# Reading the interface of a LutB minibinder

The target is the L-lactate utilization protein LutB from Sulfitobacter, or possibly one domain of it. Its binding site is mostly helical, with aromatic and aliphatic side chains bordered by arginines and lysines.

Target sequence: MRFLIVAGVLCTASAASAQPYSESMADCASVYQNAAQWVRTDESADKLMQAAIQWAEAAVRQSEIEGKPTSIDAVWDRIDVKTDAWEQKGSGVFFSEDFRDWTQYCRKFAKHTKVRINP

Starting binder, 81 residues: MDENLTPEERIEEIKKAFQIVKDMAQEDAKDDLDPDDAEVAIIFLKQFLYLAGQMVGDSEELKAAYNDLKKAIQEAIKAKA

A model of the two together, with the target as the first chain:
Amino acid sequence: MRFLIVAGVLCTASAASAQPYSESMADCASVYQNAAQWVRTDESADKLMQAAIQWAEAAVRQSEIEGKPTSIDAVWDRIDVKTDAWEQKGSGVFFSEDFRDWTQYCRKFAKHTKVRINP
Amino acid sequence: MDENLTPEERIEEIKKAFQIVKDMAQEDAKDDLDPDDAEVAIIFLKQFLYLAGQMVGDSEELKAAYNDLKKAIQEAIKAKA
Repeated sequence: MRFLIVAGVLCTASAASAQPYSESMADCASVYQNAAQWVRTDESADKLMQAAIQWAEAAVRQSEIEGKPTSIDAVWDRIDVKTDAWEQKGSGVFFSEDFRDWTQYCRKFAKHTKVRINP
Repeated sequence: MDENLTPEERIEEIKKAFQIVKDMAQEDAKDDLDPDDAEVAIIFLKQFLYLAGQMVGDSEELKAAYNDLKKAIQEAIKAKA
């Protein structure tokens, strides 16, 4: 076994410790989709759903950049699983540190990746 | 899990929840948010205040925490409007 094989294994281990940007974009989509289910007006729900759609479309584009093209339908399947996980936390999810942390992360991530949540 | 809490433990959990949202409101008030983020922040802050108001009941301790949270949310909404 050559030195290059050992370097490849190390790179693989590092990749396993962090998720790709496209997966984080799907996480951000689920934050907004979940929030859209709780707000009191259709106008607010529509705005949050548009943000989720922008993140889903960004995840599709990013998956192509990552060399693992993923269809919009497959991306929404992933988002729906994440949204179900939020929903299982119940009505208190909005007061959780986890929801706060993801909301703040997604704002910074949108700036970093130039995703517009309200085009 | 909420069904296993004493009344005092429930009050403390609600106060912790209000503090999390108060911290978000204070950060939103200070941050120079893009218009997209500001619009979403206002939607979230209004929803948080609505949900918090439903939790107060007759507890004077929670009423005080709610009024403190309400002030922070109202200031943040004005800053982002």

The binder meets this site with its first two helices. All structures and binding outcomes here are computed predictions, and none comes from an experiment. Each round alters the baseline, the best design so far, and is judged against it. Substitutions carry forward only when they improve on it.

## The two contact helices

Q: In round 1, which way does predicted affinity move with Y50Q?

A: Sharply downward. Binder Y50, on helix 2, rests against target R40, and so does the glutamine. Farther away, binder D36 loses contacts with target I117 and N118, and binder V40 leaves target L48. A broad ring may support the arginine, and the whole pose, better than a flexible amide.

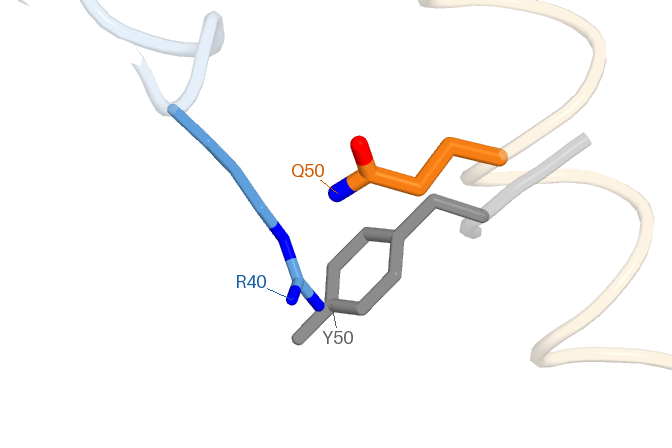
Y50Q beside target R40, with the old side chain gray, the new one orange and the target's residues blue. In every panel, a dashed line is a polar contact in that particular model; the text counts only contacts that most of the models share.

Q: In round 2, is I20K+E39V good or bad for modelled binding?

A: Very bad. On helix 1, I20 nestles against target F95, E97 and R100, whereas lysine only grazes the last two. On helix 2, valine stays against target K47 but gives up E39's salt bridge to it and the hydrogen bond to target N118. Either substitution could be responsible.

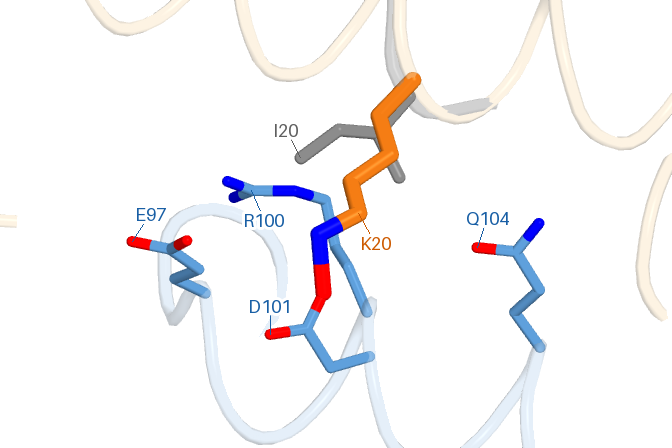
I20K near target E97, R100, D101 and Q104, with the old binder laid onto the new pose.

Q: Up, down or flat in round 3: what does Y50A do to predicted binding?

A: Down. Alanine has no lasting contact with target R40, again suggesting that the ring is useful. The local contacts do not explain why alanine costs less than glutamine.

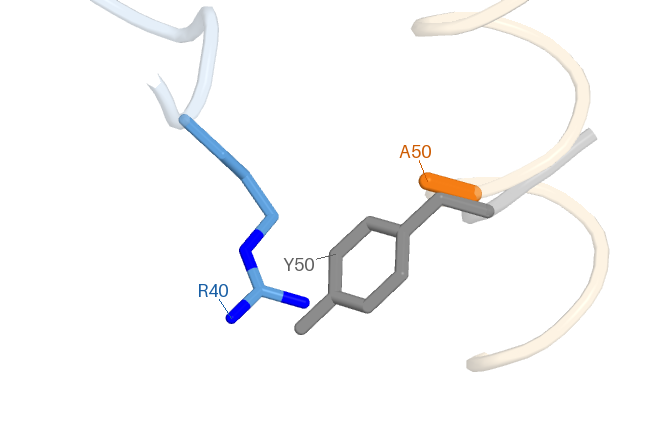
Y50A beside target R40.

Q: Can we order round 4's L51Y without expecting to lose binding?

A: No, predicted binding drops steeply. Binder L51, on helix 2, lies against target F94 and F95. Tyrosine keeps both and adds packing and a hydrogen bond at target W38, yet binder D36 loses its hydrogen bond to target N118 and binder D37 leaves target R107. The larger ring may shift the helix at the expense of its far end.

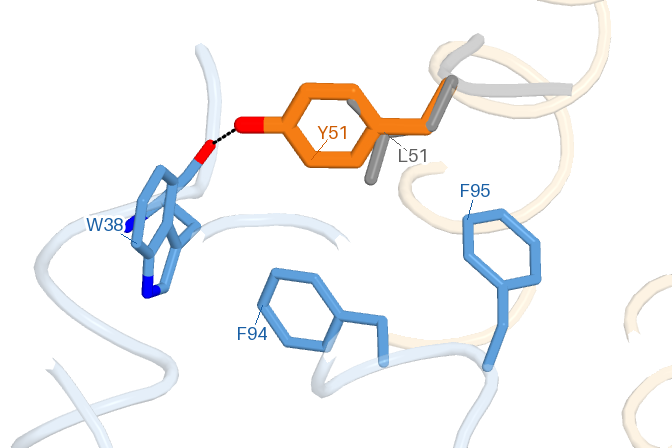
L51Y among target W38, F94 and F95.

Q: Where does computed affinity go with A17S in round 5?

A: Far downward. This helix 1 position touches target F95 either way, but binder I20 now loses that ring and binder D37 loses target R107. A hydroxyl probably fits poorly in a snug, nonpolar spot.

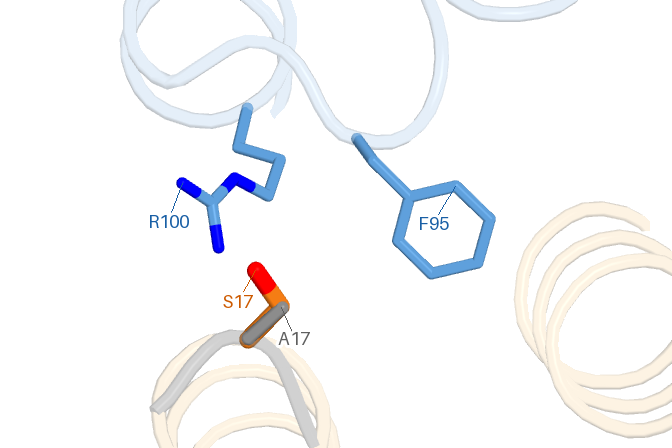
A17S near target F95 and R100, with the old binder overlaid on the new pose.

## The end of helix 1 and the loop

Q: Good or bad for predicted binding in round 6: D28G?

A: Very bad. Binder D28 forms a salt bridge with target R107, which glycine scarcely reaches, and contacts around target I117 and N118 rearrange. The missing charge may matter, as may glycine's tendency to loosen a helix.

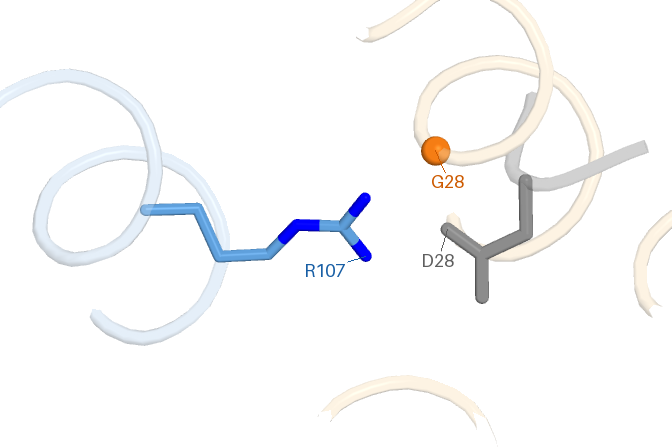
D28G beside target R107.

Q: In round 7, does D31E send modelled binding up or down, or leave it flat?

A: Up. In the binder's loop, D31 has no steady partner, while the longer glutamate just reaches target R107 and K111. Binder A52 also meets target F95. Bringing a negative charge nearer two positive ones plausibly helps, and D31E enters the baseline.

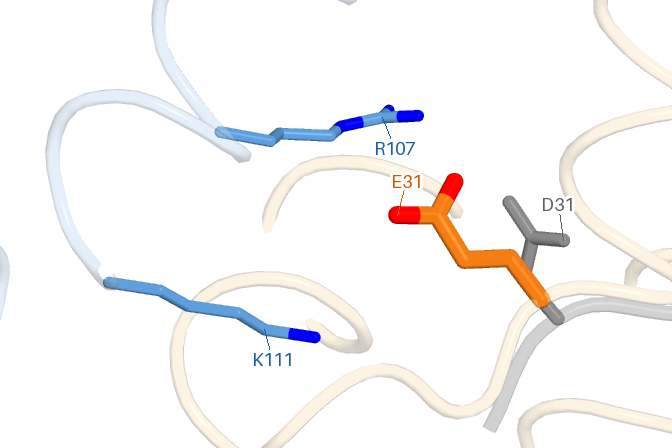
D31E near target R107 and K111.

## The aromatic patch and its borders

Q: Can we order I20L in round 8 and expect binding to hold?

A: No, it is predicted to fall a long way. Leucine keeps isoleucine's contacts with target S96, E97 and R100 but misses F95. Since the two are similarly hydrophobic isomers, shape seems to matter here.

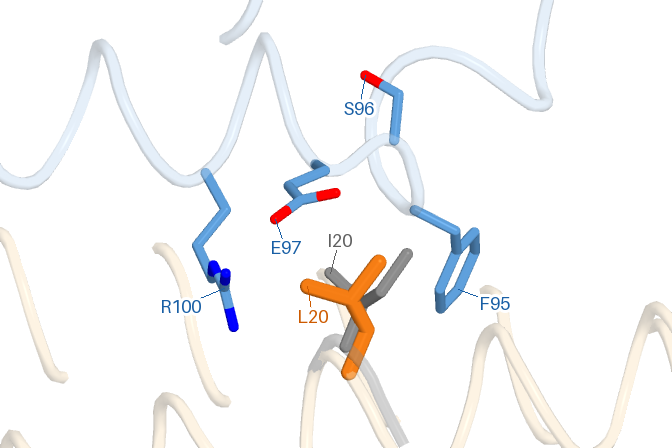
I20L among target F95, S96, E97 and R100.

Q: Which way does predicted affinity move with Q47E+A79K in round 9?

A: Nowhere much, so the baseline stays. Binder Q47, on helix 2, hydrogen-bonds to the backbone of target W38. Glutamate bonds to the backbone of target R40 instead and forms a salt bridge with its side chain, perhaps an even trade. Binder position 79, on helix 3, makes no regular target contact before or after.

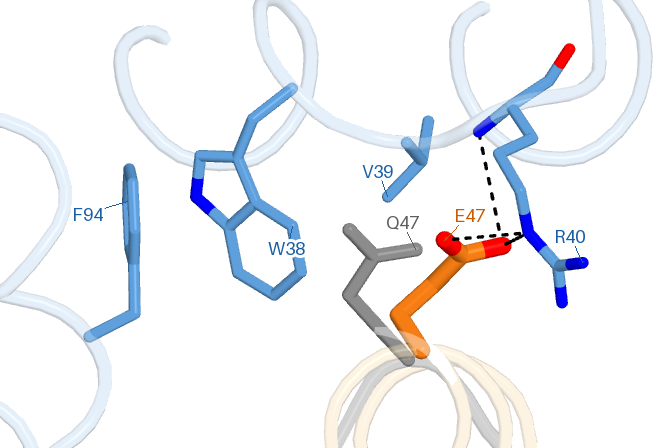
Q47E near target W38, V39, R40 and F94.

Q: Is round 10's D37Q good or bad for computed binding?

A: Good. Near the start of helix 2, glutamine keeps aspartate's contact with target R107 and also reaches target I117. Binder D36 gains a hydrogen bond to that isoleucine's backbone, and binder V40 settles against it too. This target loop appears more firmly held, and D37Q joins D31E in the baseline.

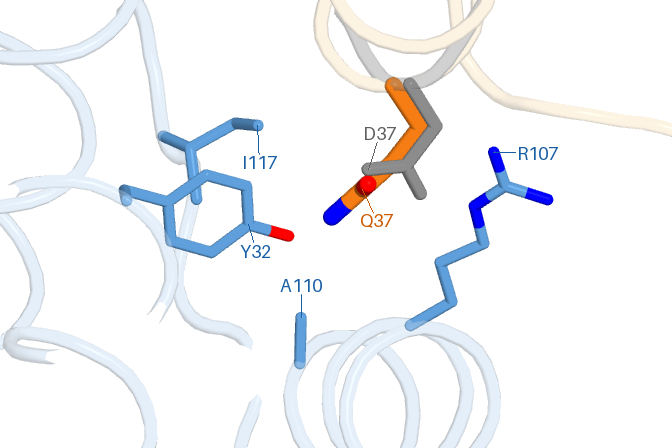
D37Q among target Y32, R107, A110 and I117.

Q: Up, down or flat in round 11: how does A17R+I43S affect predicted binding?

A: Far down. Arginine still touches target F95 but puts bulk and charge where alanine was. On helix 2, I43 lies against target S44, K47 and L48, while serine merely brushes S44. Both changes look costly, and this round cannot separate them.

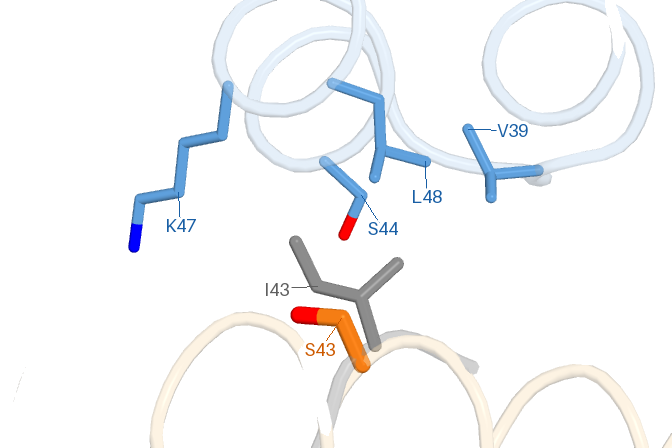
I43S near target V39, S44, K47 and L48.

Q: Can we order round 12's F44I without expecting weaker binding?

A: No, modelled binding drops. Binder F44 reaches from helix 2 into a pocket of target Y32, A35, L48, F99 and T103. Isoleucine retains only L48, presumably leaving the pocket underfilled. Binder E31 also loses the salt bridge it makes to target R107 in this baseline.

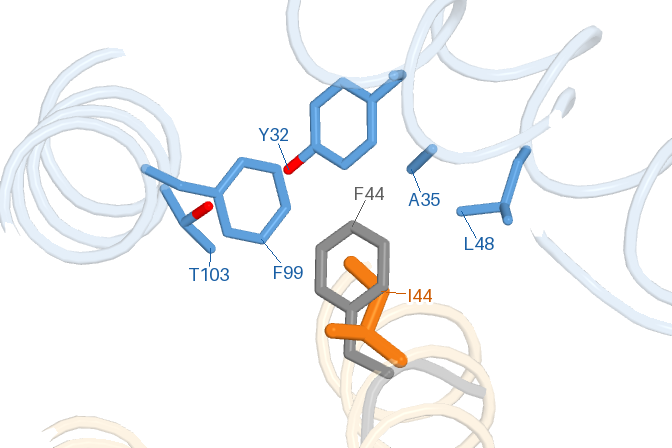
F44I among target Y32, A35, L48, F99 and T103.

Q: In round 13, where does I20H take predicted affinity?

A: Steeply downward. Histidine hydrogen-bonds to target R100 but abandons isoleucine's packing with target F95, S96 and E97. Lysine, leucine and histidine all lose F95, which suggests that this contact matters.

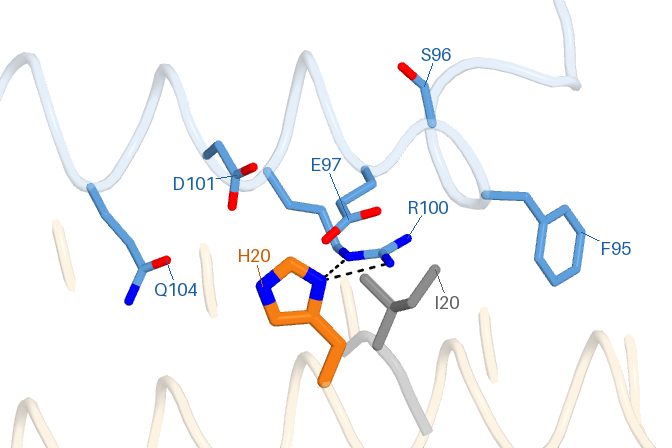
I20H near target F95, S96, E97 and R100.

## The charged rim and the middle of helix 2

Q: Good or bad for modelled binding in round 14: D28V?

A: Neither, and the baseline stands. Valine, like glycine, gives up the salt bridge to target R107 and hardly touches it. It may preserve the helix better than glycine, or binder E31, absent in round 6, may now satisfy that arginine.

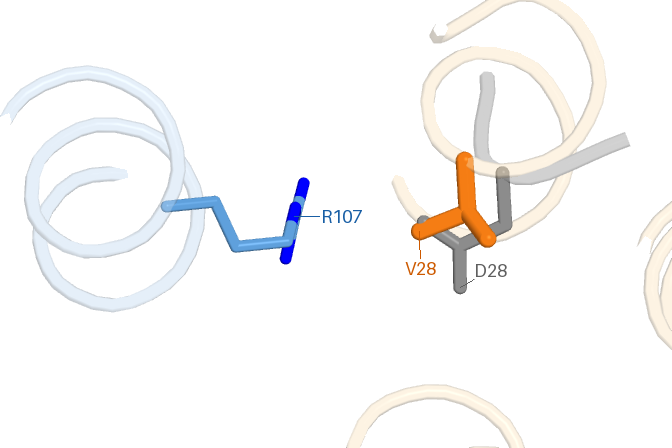
D28V beside target R107.

Q: Is predicted binding up, down or flat with Q47Y in round 15?

A: Flat, so the substitution is not kept. Tyrosine preserves glutamine's hydrogen bond to the target W38 backbone and its contacts with target V39 and F94, adding packing against W38 and R40. Meanwhile binder F44 loses target T103. Position 47 seems to accept varied side chains that can hydrogen-bond to the nearby backbone.

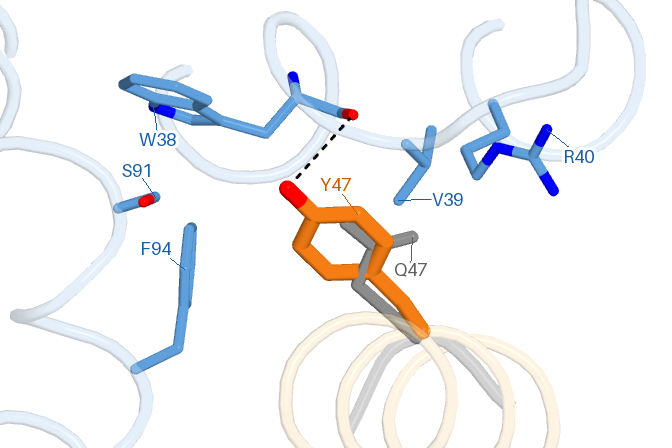
Q47Y near target W38, V39, R40, S91 and F94.

Q: Can we order D28V+F48A in round 16 without expecting to lose binding?

A: Yes, binding is predicted to improve, and both are kept. Valine again forgoes the salt bridge to target R107. Binder F48 presses on target F94 and F99, while alanine only skims F94 and F95. Helix 1 gains contacts: binder F18 with target F95, binder M24 with target F99, and binder D23 in a salt bridge with target R100. Because D28V alone is neutral on the same baseline, the gain points to F48A, at least alongside valine. Removing the ring may let helix 1 settle closer.

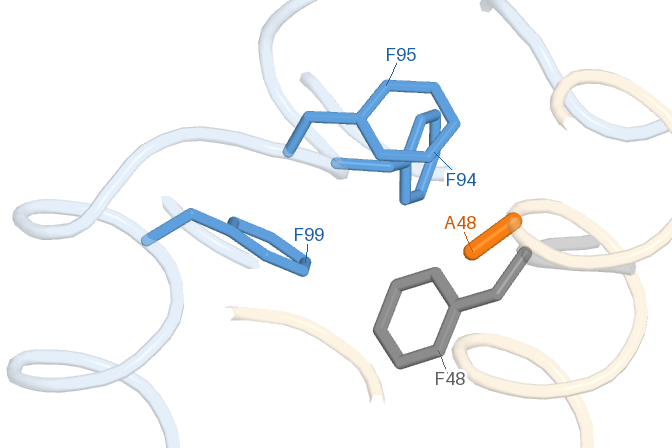
F48A among target F94, F95 and F99.

## The whole interface

The best design carries D28V+D31E+D37Q+F48A. It is predicted to bind far better than the start, with a confidently modelled interface.

Final sequence: MDENLTPEERIEEIKKAFQIVKDMAQEVAKEDLDPDQAEVAIIFLKQALYLAGQMVGDSEELKAAYNDLKKAIQEAIKAKA

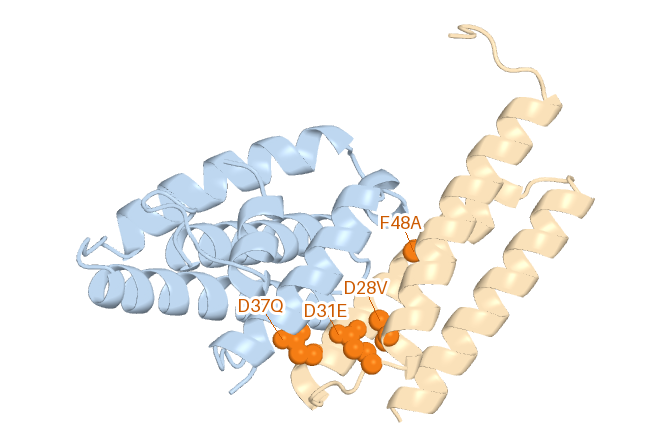
The final complex, with the target pale blue, the binder pale orange and the side chains that differ from the start as orange spheres.

What does this target want from a binder? The predictions favor a closely fitted nonpolar surface around target F95, including a small A17, a beta-branched I20 and an aliphatic L51. On helix 2 they favor aromatic F44 in its pocket, Y50 against target R40 and probably hydrophobic I43. Binder position 48 does better small, at least beside V28, while position 47 tolerates several hydrogen-bonding side chains.

At the rim, the models favor E31 reaching toward target R107 and Q37 against target I117, with binder D23, D32, D36 and E39 pairing with the target's positive charges. They disfavor polar replacements at binder positions 17 and 20, even leucine at 20, glycine at 28, tyrosine at 51 and loss of the rings at 44 and 50.